# Editing a nanobody against an RraA family protein

Target, an RraA family protein from Fournierella sp.: MTDISTEELVARYKKLYTGIVSDAMDQLGLRKHLLPAYLRPLTPDMVIAGPAFTGLGEPVTDEACNDNDIRFAMLESIQPCDIPVWQTNMTDTCAHWGGLMTRSTRQAGGCGAIIDGGVRDVNDILQQGFPVFARFYSCGSSLGRWRICSFQQPIQIGEITIHPGDFMMADIDGVLAVPREHILEVLERAEDMAAREDSMGKDMEAGLGIRAAYDKYGTI

Starting nanobody, numbered sequentially along the chain: QVQLVESGGGSVQAGGSLRLSCAASGSLSSIYAMGWFRQAPGKEREGVAALNRKDGDTYYANSVKGRFTVSLDNAKNTVYLQMNSLKPEDTALYYCAAGRVKAPLSLLLRFMDYWGQGTQVTVSA

Structure prediction before any mutation:
Amino acid sequence: MTDISTEELVARYKKLYTGIVSDAMDQLGLRKHLLPAYLRPLTPDMVIAGPAFTGLGEPVTDEACNDNDIRFAMLESIQPCDIPVWQTNMTDTCAHWGGLMTRSTRQAGGCGAIIDGGVRDVNDILQQGFPVFARFYSCGSSLGRWRICSFQQPIQIGEITIHPGDFMMADIDGVLAVPREHILEVLERAEDMAAREDSMGKDMEAGLGIRAAYDKYGTI
Amino acid sequence: QVQLVESGGGSVQAGGSLRLSCAASGSLSSIYAMGWFRQAPGKEREGVAALNRKDGDTYYANSVKGRFTVSLDNAKNTVYLQMNSLKPEDTALYYCAAGRVKAPLSLLLRFMDYWGQGTQVTVSA
């Protein structure tokens, strides 16, 4: 139990859905875990699960403020299974994520991206099979408009503070973060709840009424 | 341009304390990270302590955690390093640095745009 690889955690979380993980977190007293509802997947079937690689950016007005060596060094520090999570300080004047960043993150073994900002190159990202959640689409480059100024530090998206390594999970129903110290506890609770829900559903398809199902499982 | 001037180095016996200062001047609006690095003879320069200039969060190397404290006086644009319970292995040339990106301390060296001249700290057994 204590020596579970990140890859195994990702695989197990991907068998769940955000609704049941959120319910498990509520039962554990971890009620503040939902990122803003405006974060939407590029396609309805996109699913994200993995540890956060956090980034924070700021607006700029001069292309000299964008330093590719800094940006490339940051991208090279991404680890397998990482999920870039960008706080953009609610800027809406450009894309903060695109096809090149998708390729670089995939090369490092990253498993998706959650961008509280804009995305471009969507057709290219879709052909790469890489899940992205974003606030909006924009065709404009960040060059001379916006830059990363902090990475792998705590960030704030909505009312949620996200620390490096917090476990991100996202699907069509929404986006949540599991604090890194609770990843396994939440996973095991959610798996148990899912197994009970599945057994209850099979009984109801076999004819058990909702009141009797509740009496038997107590999970409604 | 940003200029950084260190002071406060010197010699002290093991177990003693020193306080380093780094006065920053120039155009500081784009500076996100400030901190201290050190280089012992024959070794690579390493991060000691850093802070996020915008929110004040601080970060420390494991070897100094609990013994050293980094702080910022915004009115004077001065970064301090309070070094307590000093050990002979803390002997090094200490550099103040400032950069436009805050990153994990282990990577931060690459992201520092401006450097001071260094101040020597020597800890005798």
């Amino acid at each position: 139990m204590t020596d579970i690889s990140t890859e195994e955690l990702v695989a197990r979380y991907k068998k769940l859905y955000t609704g049941i993980v959120s319910d498990a977190m509520d039962q554990l007293g971890l009620r503040k875990h939902l990122l803003p509802a405006y974060l939407r997947p590029l396609t309805p079937d996109m699913v994200i699960a993995g540890p956060a690689f956090t980034g924070l950016g700021e607006p700029v007005t001069d292309e000299a403020c964008n330093d590719n060596d800094i940006r490339f060094a940051m991208l090279e520090s991404i680890q397998p299974c990482d999920i870039p999570v960008w706080q953009t300080n609610m800027t809406d004047t450009c894309a903060h994520w695109g096809g090149l960043m998708t390729r670089s993150t995939r090369q490092a073994g990253g498993c998706g991206a959650i961008i509280d900002g804009g995305v471009r190159d969507v057709n290219d990202i879709l052909q790469q099979g890489f899940p992205v959640f974003a606030r909006f689409y924009s065709c404009g480059s960040s060059l001379g408009r916006w830059r990363i100024c902090s990475f792998q530090q705590p960030i704030q998206i909505g009312e949620i503070t996200i620390h490096p390594g917090d476990f991100m999970m996202a699907d069509i129903d929404g986006v949540l973060a599991v604090p890194r110290e609770h990843i396994l506890e939440v996973l095991e609770r959610a798996e148990d709840m899912a197994a009970r829900e599945d057994s209850m559903g099979k009984d109801m398809e076999a004819g058990l009424g909702i009141r009797a199902a509740y009496d038997k499982y107590g999970t409604i | 341009q940003v200029q950084l001037v260190e002071s406060g180095g010197g010699s002290v016996q093991a177990g003693g304390s020193l306080r380093l200062s780094c006065a920053a001047s120039g155009s500081l609006s784009s500076i996100y990270a400030m901190g201290w690095f050190r280089q012992a003879p024959g070794k690579e320069r390493e991060g000691v302590a850093a802070l996020n200039r915008k929110d004040g969060d601080t970060y420390y190397a494991n070897s100094v955690k609990g013994r050293f404290t980094v702080s910022l006086d915004n009115a004077k644009n001065t970064v301090y390093l309070q070094m307590n319970s000093l050990k002979p292995e803390d002997t090094a040339l200490y550099y103040c640095a400032a950069g436009r990106v805050k990153a994990p301390l282990s990577l931060l060296l690459r992201f520092m745009d401006y450097w001071g001249q260094g101040t020597q700290v020597t800890v005798s057994a």

All structures and binding outcomes here are computed predictions, not measurements.

## Round 1

Can the binder edit K102F be regarded as beneficial for engaging the target?

Prediction: Yes, it is highly beneficial, and the variant becomes the reference, the design on which new edits are made and judged. The starting nanobody cannot be placed reliably on the target. With F102, the CDR3 backbone hydrogen-bonds to the backbone of target strand residues C149 and F151, and the residue rests against target S150 and Q153. Replacing a charged side chain with a nonpolar one may help the loop pair with this strand.

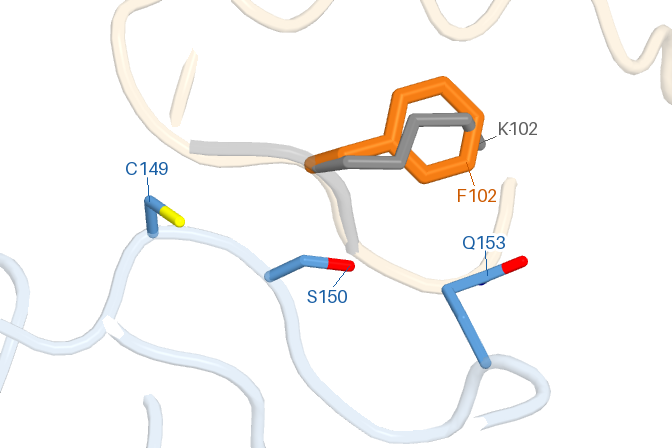
K102F beside target C149, S150 and Q153, with the old side chain gray, the new one orange and target residues blue. Each close-up shows one of several predicted models, with close polar atoms joined by dashes; a bond that most other predictions lack is treated as absent in the text.

## Round 2

By your best estimate, do Y32F, P104V and F111M together strengthen, weaken or preserve binding?

Prediction: They weaken it greatly, and the reference stands. In the reference, binder Y32 hydrogen-bonds to target E58, P104 lies against target F151 and Q152, and F111 covers target I70, A73 and F151. The variant has no dependable binding position. Losing the tyrosine hydroxyl, the proline's rigidity or the phenylalanine ring could each contribute.

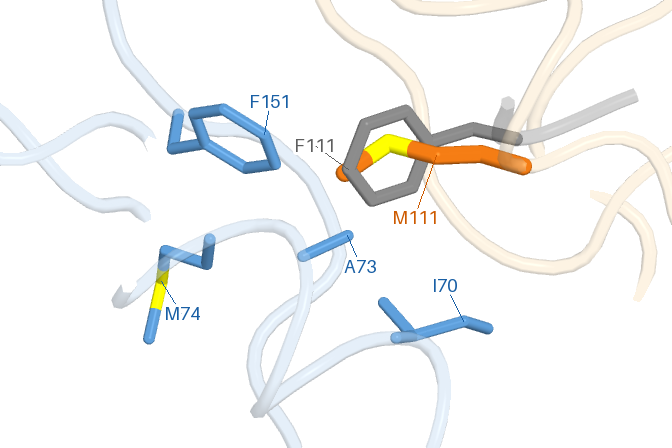
F111M with target I70, A73, M74 and F151.

## Round 3

Is the variant with Y32Q, Y59S and F111R affinity-enhancing, affinity-reducing or neutral?

Prediction: Strongly affinity-reducing, so the edits are dropped. Three aromatic binder residues disappear: Y32 from target E58 and C149, Y59 from its hydrogen bond with target Q153, and F111 from the nonpolar patch around target I70. No reliable complex emerges. A charged arginine seems ill suited to that patch, but its effect is not isolated.

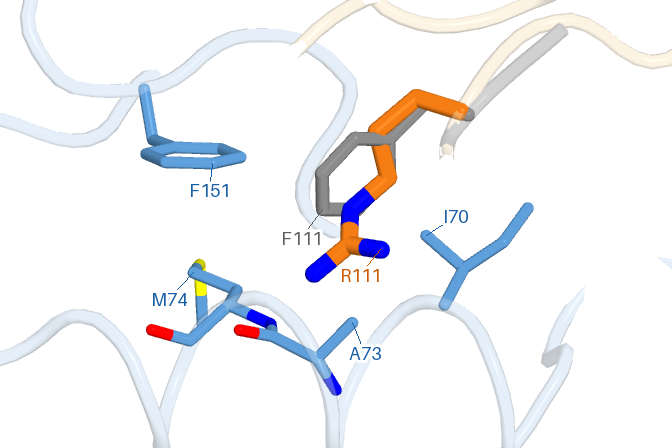
F111R laid onto the reference pose, with target I70, A73, M74 and F151.

## Round 4

After Y59F, R100F and D113F, does binding go down, go up or stay level?

Prediction: It goes down sharply, and the reference is kept. Binder position 59 loses its hydrogen bond to target Q153, while position 100 gives up a salt bridge with target D67 and a backbone hydrogen bond to R147. The nanobody docks differently, with F100 against target D69, I70, A73 and F151. Binder F113 meets target D69 and A73, whereas D113 only grazes I70. The added nonpolar contact apparently cannot replace the polar links.

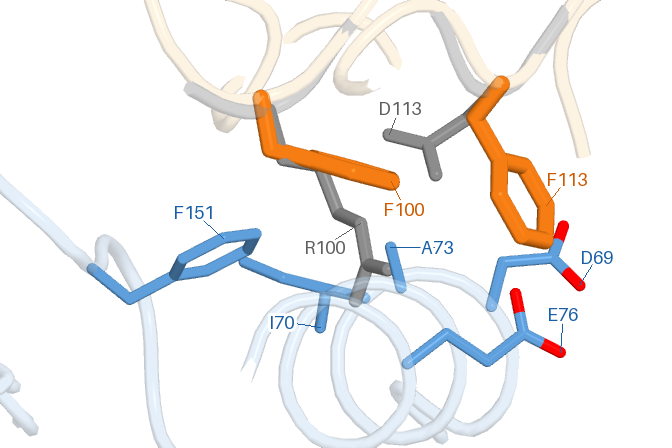
R100F and D113F, with the old binder laid onto the new pose, near target D69, I70, A73, E76 and F151.

## Round 5

Can L107M be regarded as beneficial for engaging the target?

Prediction: No, it is inconsequential, and leucine stays. L107 in CDR3 leans on target F151. Methionine keeps that contact and also reaches target S77, suggesting that either flexible, nonpolar side chain can serve here.

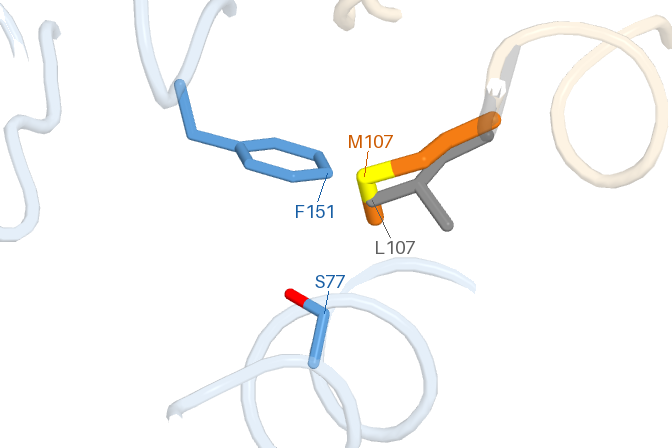
L107M with target S77 and F151.

## Round 6

By your best estimate, does F102W strengthen, weaken or preserve binding?

Prediction: It weakens binding and is not kept. Like phenylalanine, tryptophan makes the backbone hydrogen bonds to target C149 and F151 and touches S150 and Q153. Elsewhere, binder R100 gains contact with target I70, but binder P104 loses target F151. The larger ring may nudge CDR3 into a poorer fit.

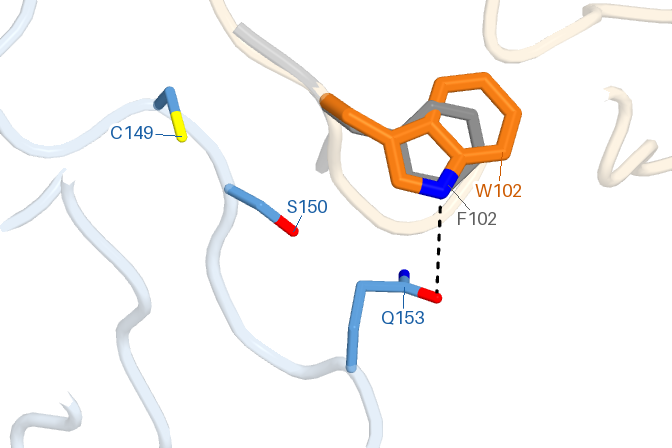
F102W with target C149, S150 and Q153.

## Round 7

Is the Y32H variant affinity-enhancing, affinity-reducing or neutral?

Prediction: Affinity-enhancing, and it becomes the reference. At this CDR1 position, both tyrosine and histidine hydrogen-bond to target E58 and sit against E58 and C149. Elsewhere, binder Y59 loses its packing against target Q153. These contacts do not explain the gain, though a smaller polar ring may fit more easily beside the glutamate.

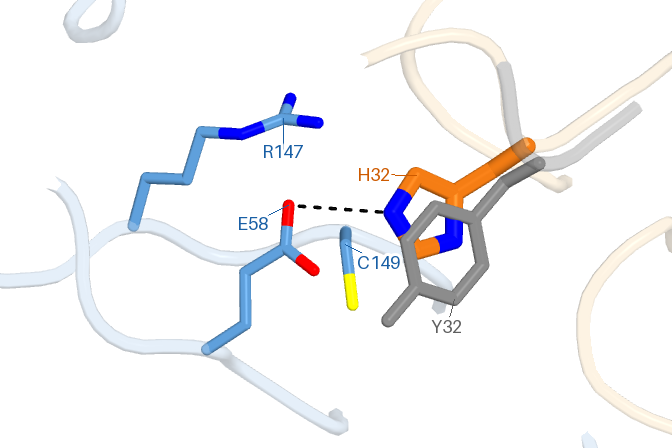
Y32H with target E58, R147 and C149.

## Round 8

After A103L, does binding go down, go up or stay level?

Prediction: It goes down steeply, so the edit is discarded. A103 in CDR3 tucks against target F151, whereas the leucine variant cannot be docked with confidence. Its branched side chain may be hard to accommodate next to the backbone pairing at binder position 102.

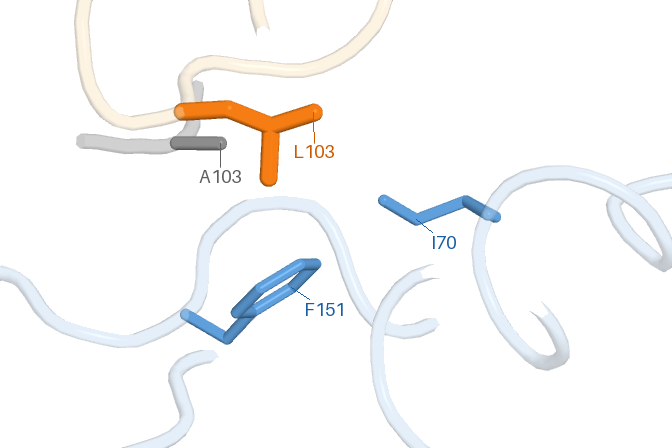
A103L with target I70 and F151.

## Round 9

Can A103M be regarded as beneficial for engaging the target?

Prediction: No, it is highly detrimental, and the reference stands. Methionine touches target F151 as alanine does, but binder F111 loses its own contact with that ring. Binder R110 also loses its contact with target A73 and its salt bridge with E76. In this sequence, the longer side chain seems to displace a later stretch of CDR3.

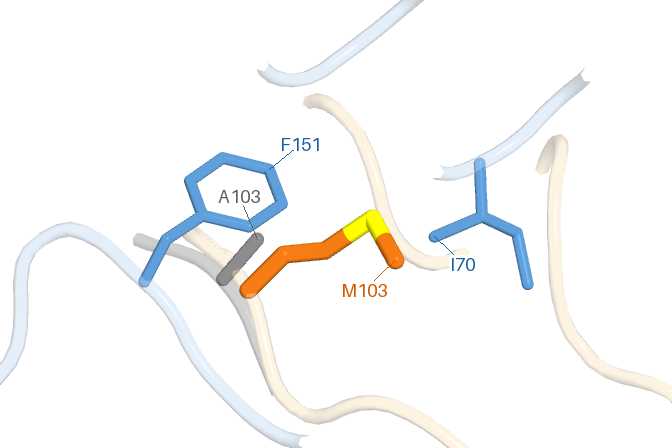
A103M with target I70 and F151.

## Round 10

By your best estimate, do D55N, F102M and A103M together strengthen, weaken or preserve binding?

Prediction: They strengthen it, and all three enter the reference. N55 in CDR2 brushes target P154, whereas D55 has no consistent contact. Binder M102 preserves the strand pairing, and M103 stays against target F151. The losses seen in round 9 recur, but now binder N52 hydrogen-bonds to target Q153, Y59 settles against Q153 again, and F111 reaches target D69.

Since A103M alone is unfavorable, its effect appears to depend on the accompanying edits. A more flexible residue at 102 or the removal of a charge at 55 may draw CDR2 closer, but their roles cannot be separated.

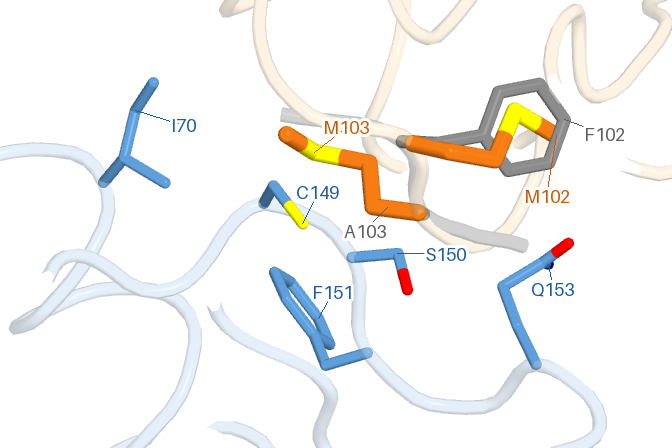
F102M and A103M with target I70, C149, S150, F151 and Q153.

## Round 11

Is the V101F variant affinity-enhancing, affinity-reducing or neutral?

Prediction: Strongly affinity-reducing, so valine stays. V101 in CDR3 nestles among target I70, C149 and F151, and phenylalanine exchanges the F151 contact for one with D67. Binder S30 and R100 lose their backbone hydrogen bonds to target R147, and M102 parts from target S150. The bulky ring probably pries the binder away from the strand.

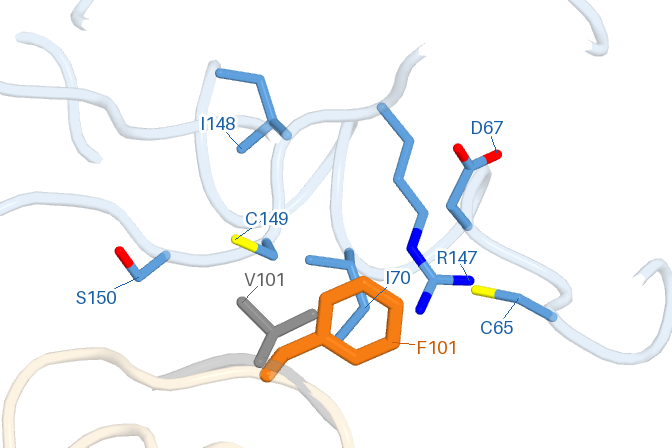
V101F with target C65, D67, I70 and R147 through S150.

## Round 12

After P104F, does binding go down, go up or stay level?

Prediction: It goes down markedly, and proline is retained. Phenylalanine keeps this CDR3 position's contacts with target F151 and Q152 and adds S77, so the contacts do not account for the drop. Proline restricts the backbone and may hold the loop in a useful shape.

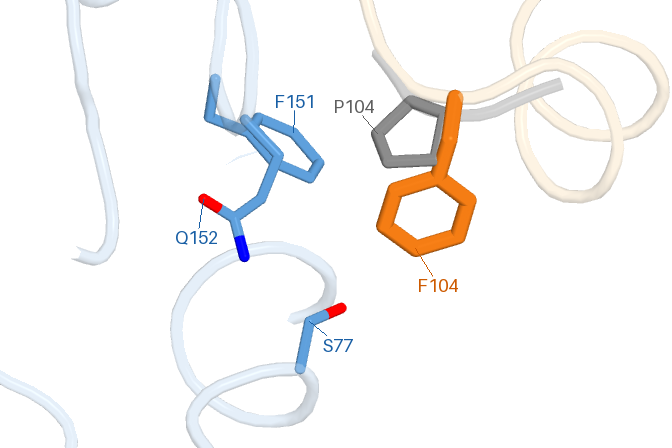
P104F with target S77, F151 and Q152.

## Round 13

Can H32Q, Y59L and L107F together be regarded as beneficial for engaging the target?

Prediction: No, they are highly detrimental, and none is kept. Binder Q32 still touches target C149 but lacks histidine's hydrogen bond to E58. Binder L59 touches target Q153 without tyrosine's hydrogen bond, and the bond from binder N52 disappears too. Binder F107 keeps target F151 and adds S77, while binder K54 gains a salt bridge with target E58. The lost hydrogen bonds plausibly outweigh these gains, though no single edit can be blamed.

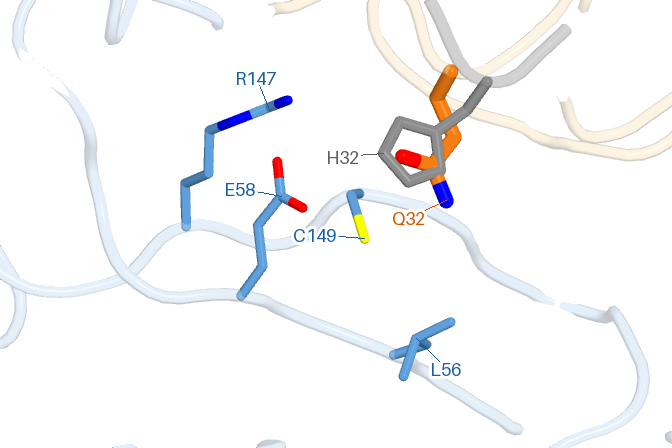
H32Q with target L56, E58, R147 and C149.

## Round 14

By your best estimate, does S30N strengthen, weaken or preserve binding?

Prediction: It roughly preserves binding, and the reference is unchanged. S30 in CDR1 makes a backbone hydrogen bond to target R147, whereas asparagine only skims target E58 and R147. That bond appears dispensable on its own.

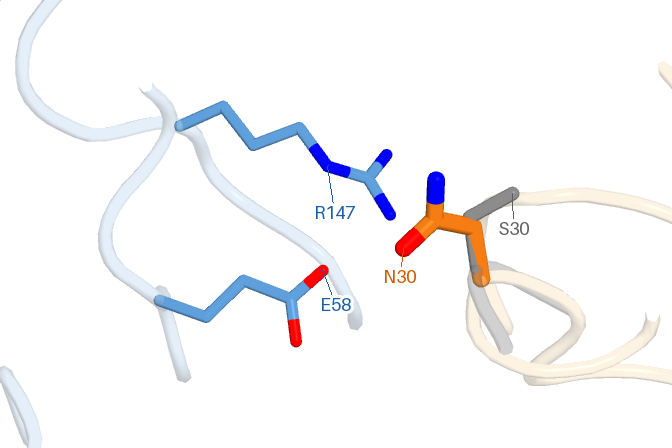
S30N with target E58 and R147.

## Round 15

Is the L107Y variant affinity-enhancing, affinity-reducing or neutral?

Prediction: Strongly affinity-reducing, so leucine remains. Tyrosine meets target S77 but gives up leucine's contact with F151, while binder V101 gains target S150. Methionine reaches S77 without leaving F151 and is tolerated, which suggests that the rigid, polar-tipped ring fits this site poorly.

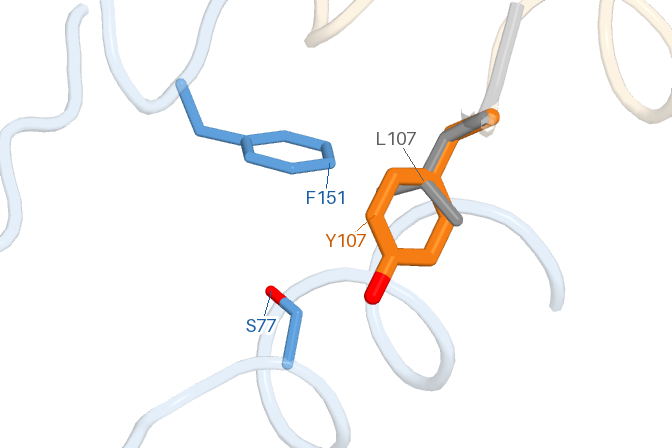
L107Y with target S77 and F151.

## What this target wants from a binder

The best design is the reference from round 10. It differs from the start by Y32H, D55N, K102M and A103M, has a confidently modelled interface, and is predicted to bind far better.

Final sequence: QVQLVESGGGSVQAGGSLRLSCAASGSLSSIHAMGWFRQAPGKEREGVAALNRKNGDTYYANSVKGRFTVSLDNAKNTVYLQMNSLKPEDTALYYCAAGRVMMPLSLLLRFMDYWGQGTQVTVSA

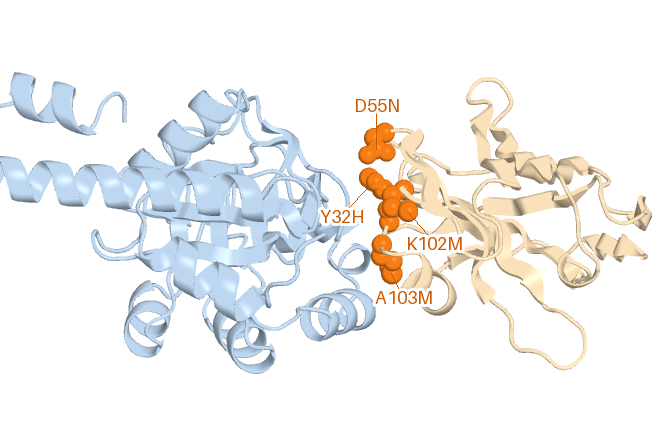
The final complex, with the target pale blue, the binder pale orange and side chains that differ from the start as orange spheres.

The predictions favor a CDR3 whose backbone pairs with the target strand at C149 and F151. Binder position 102 makes this pairing and does better with phenylalanine, or methionine alongside N55 and M103, than with lysine or tryptophan. Around it, the models favor compact V101, rigid P104 and leucine or methionine at 107, all against target F151, with F111 on the target helix at I70 and A73.

The favored polar links join binder H32 to target E58, binder N52 and Y59 to target Q153, and binder R100 to target D67. Support for keeping Y59, R100 and F111 comes only from their contacts and from combined edits.

The predictions argue against phenylalanine at 101 or 104, tyrosine at 107, and leucine or methionine at 103 as a lone edit. Extra bulk along this loop tends to cost more than its new contacts return.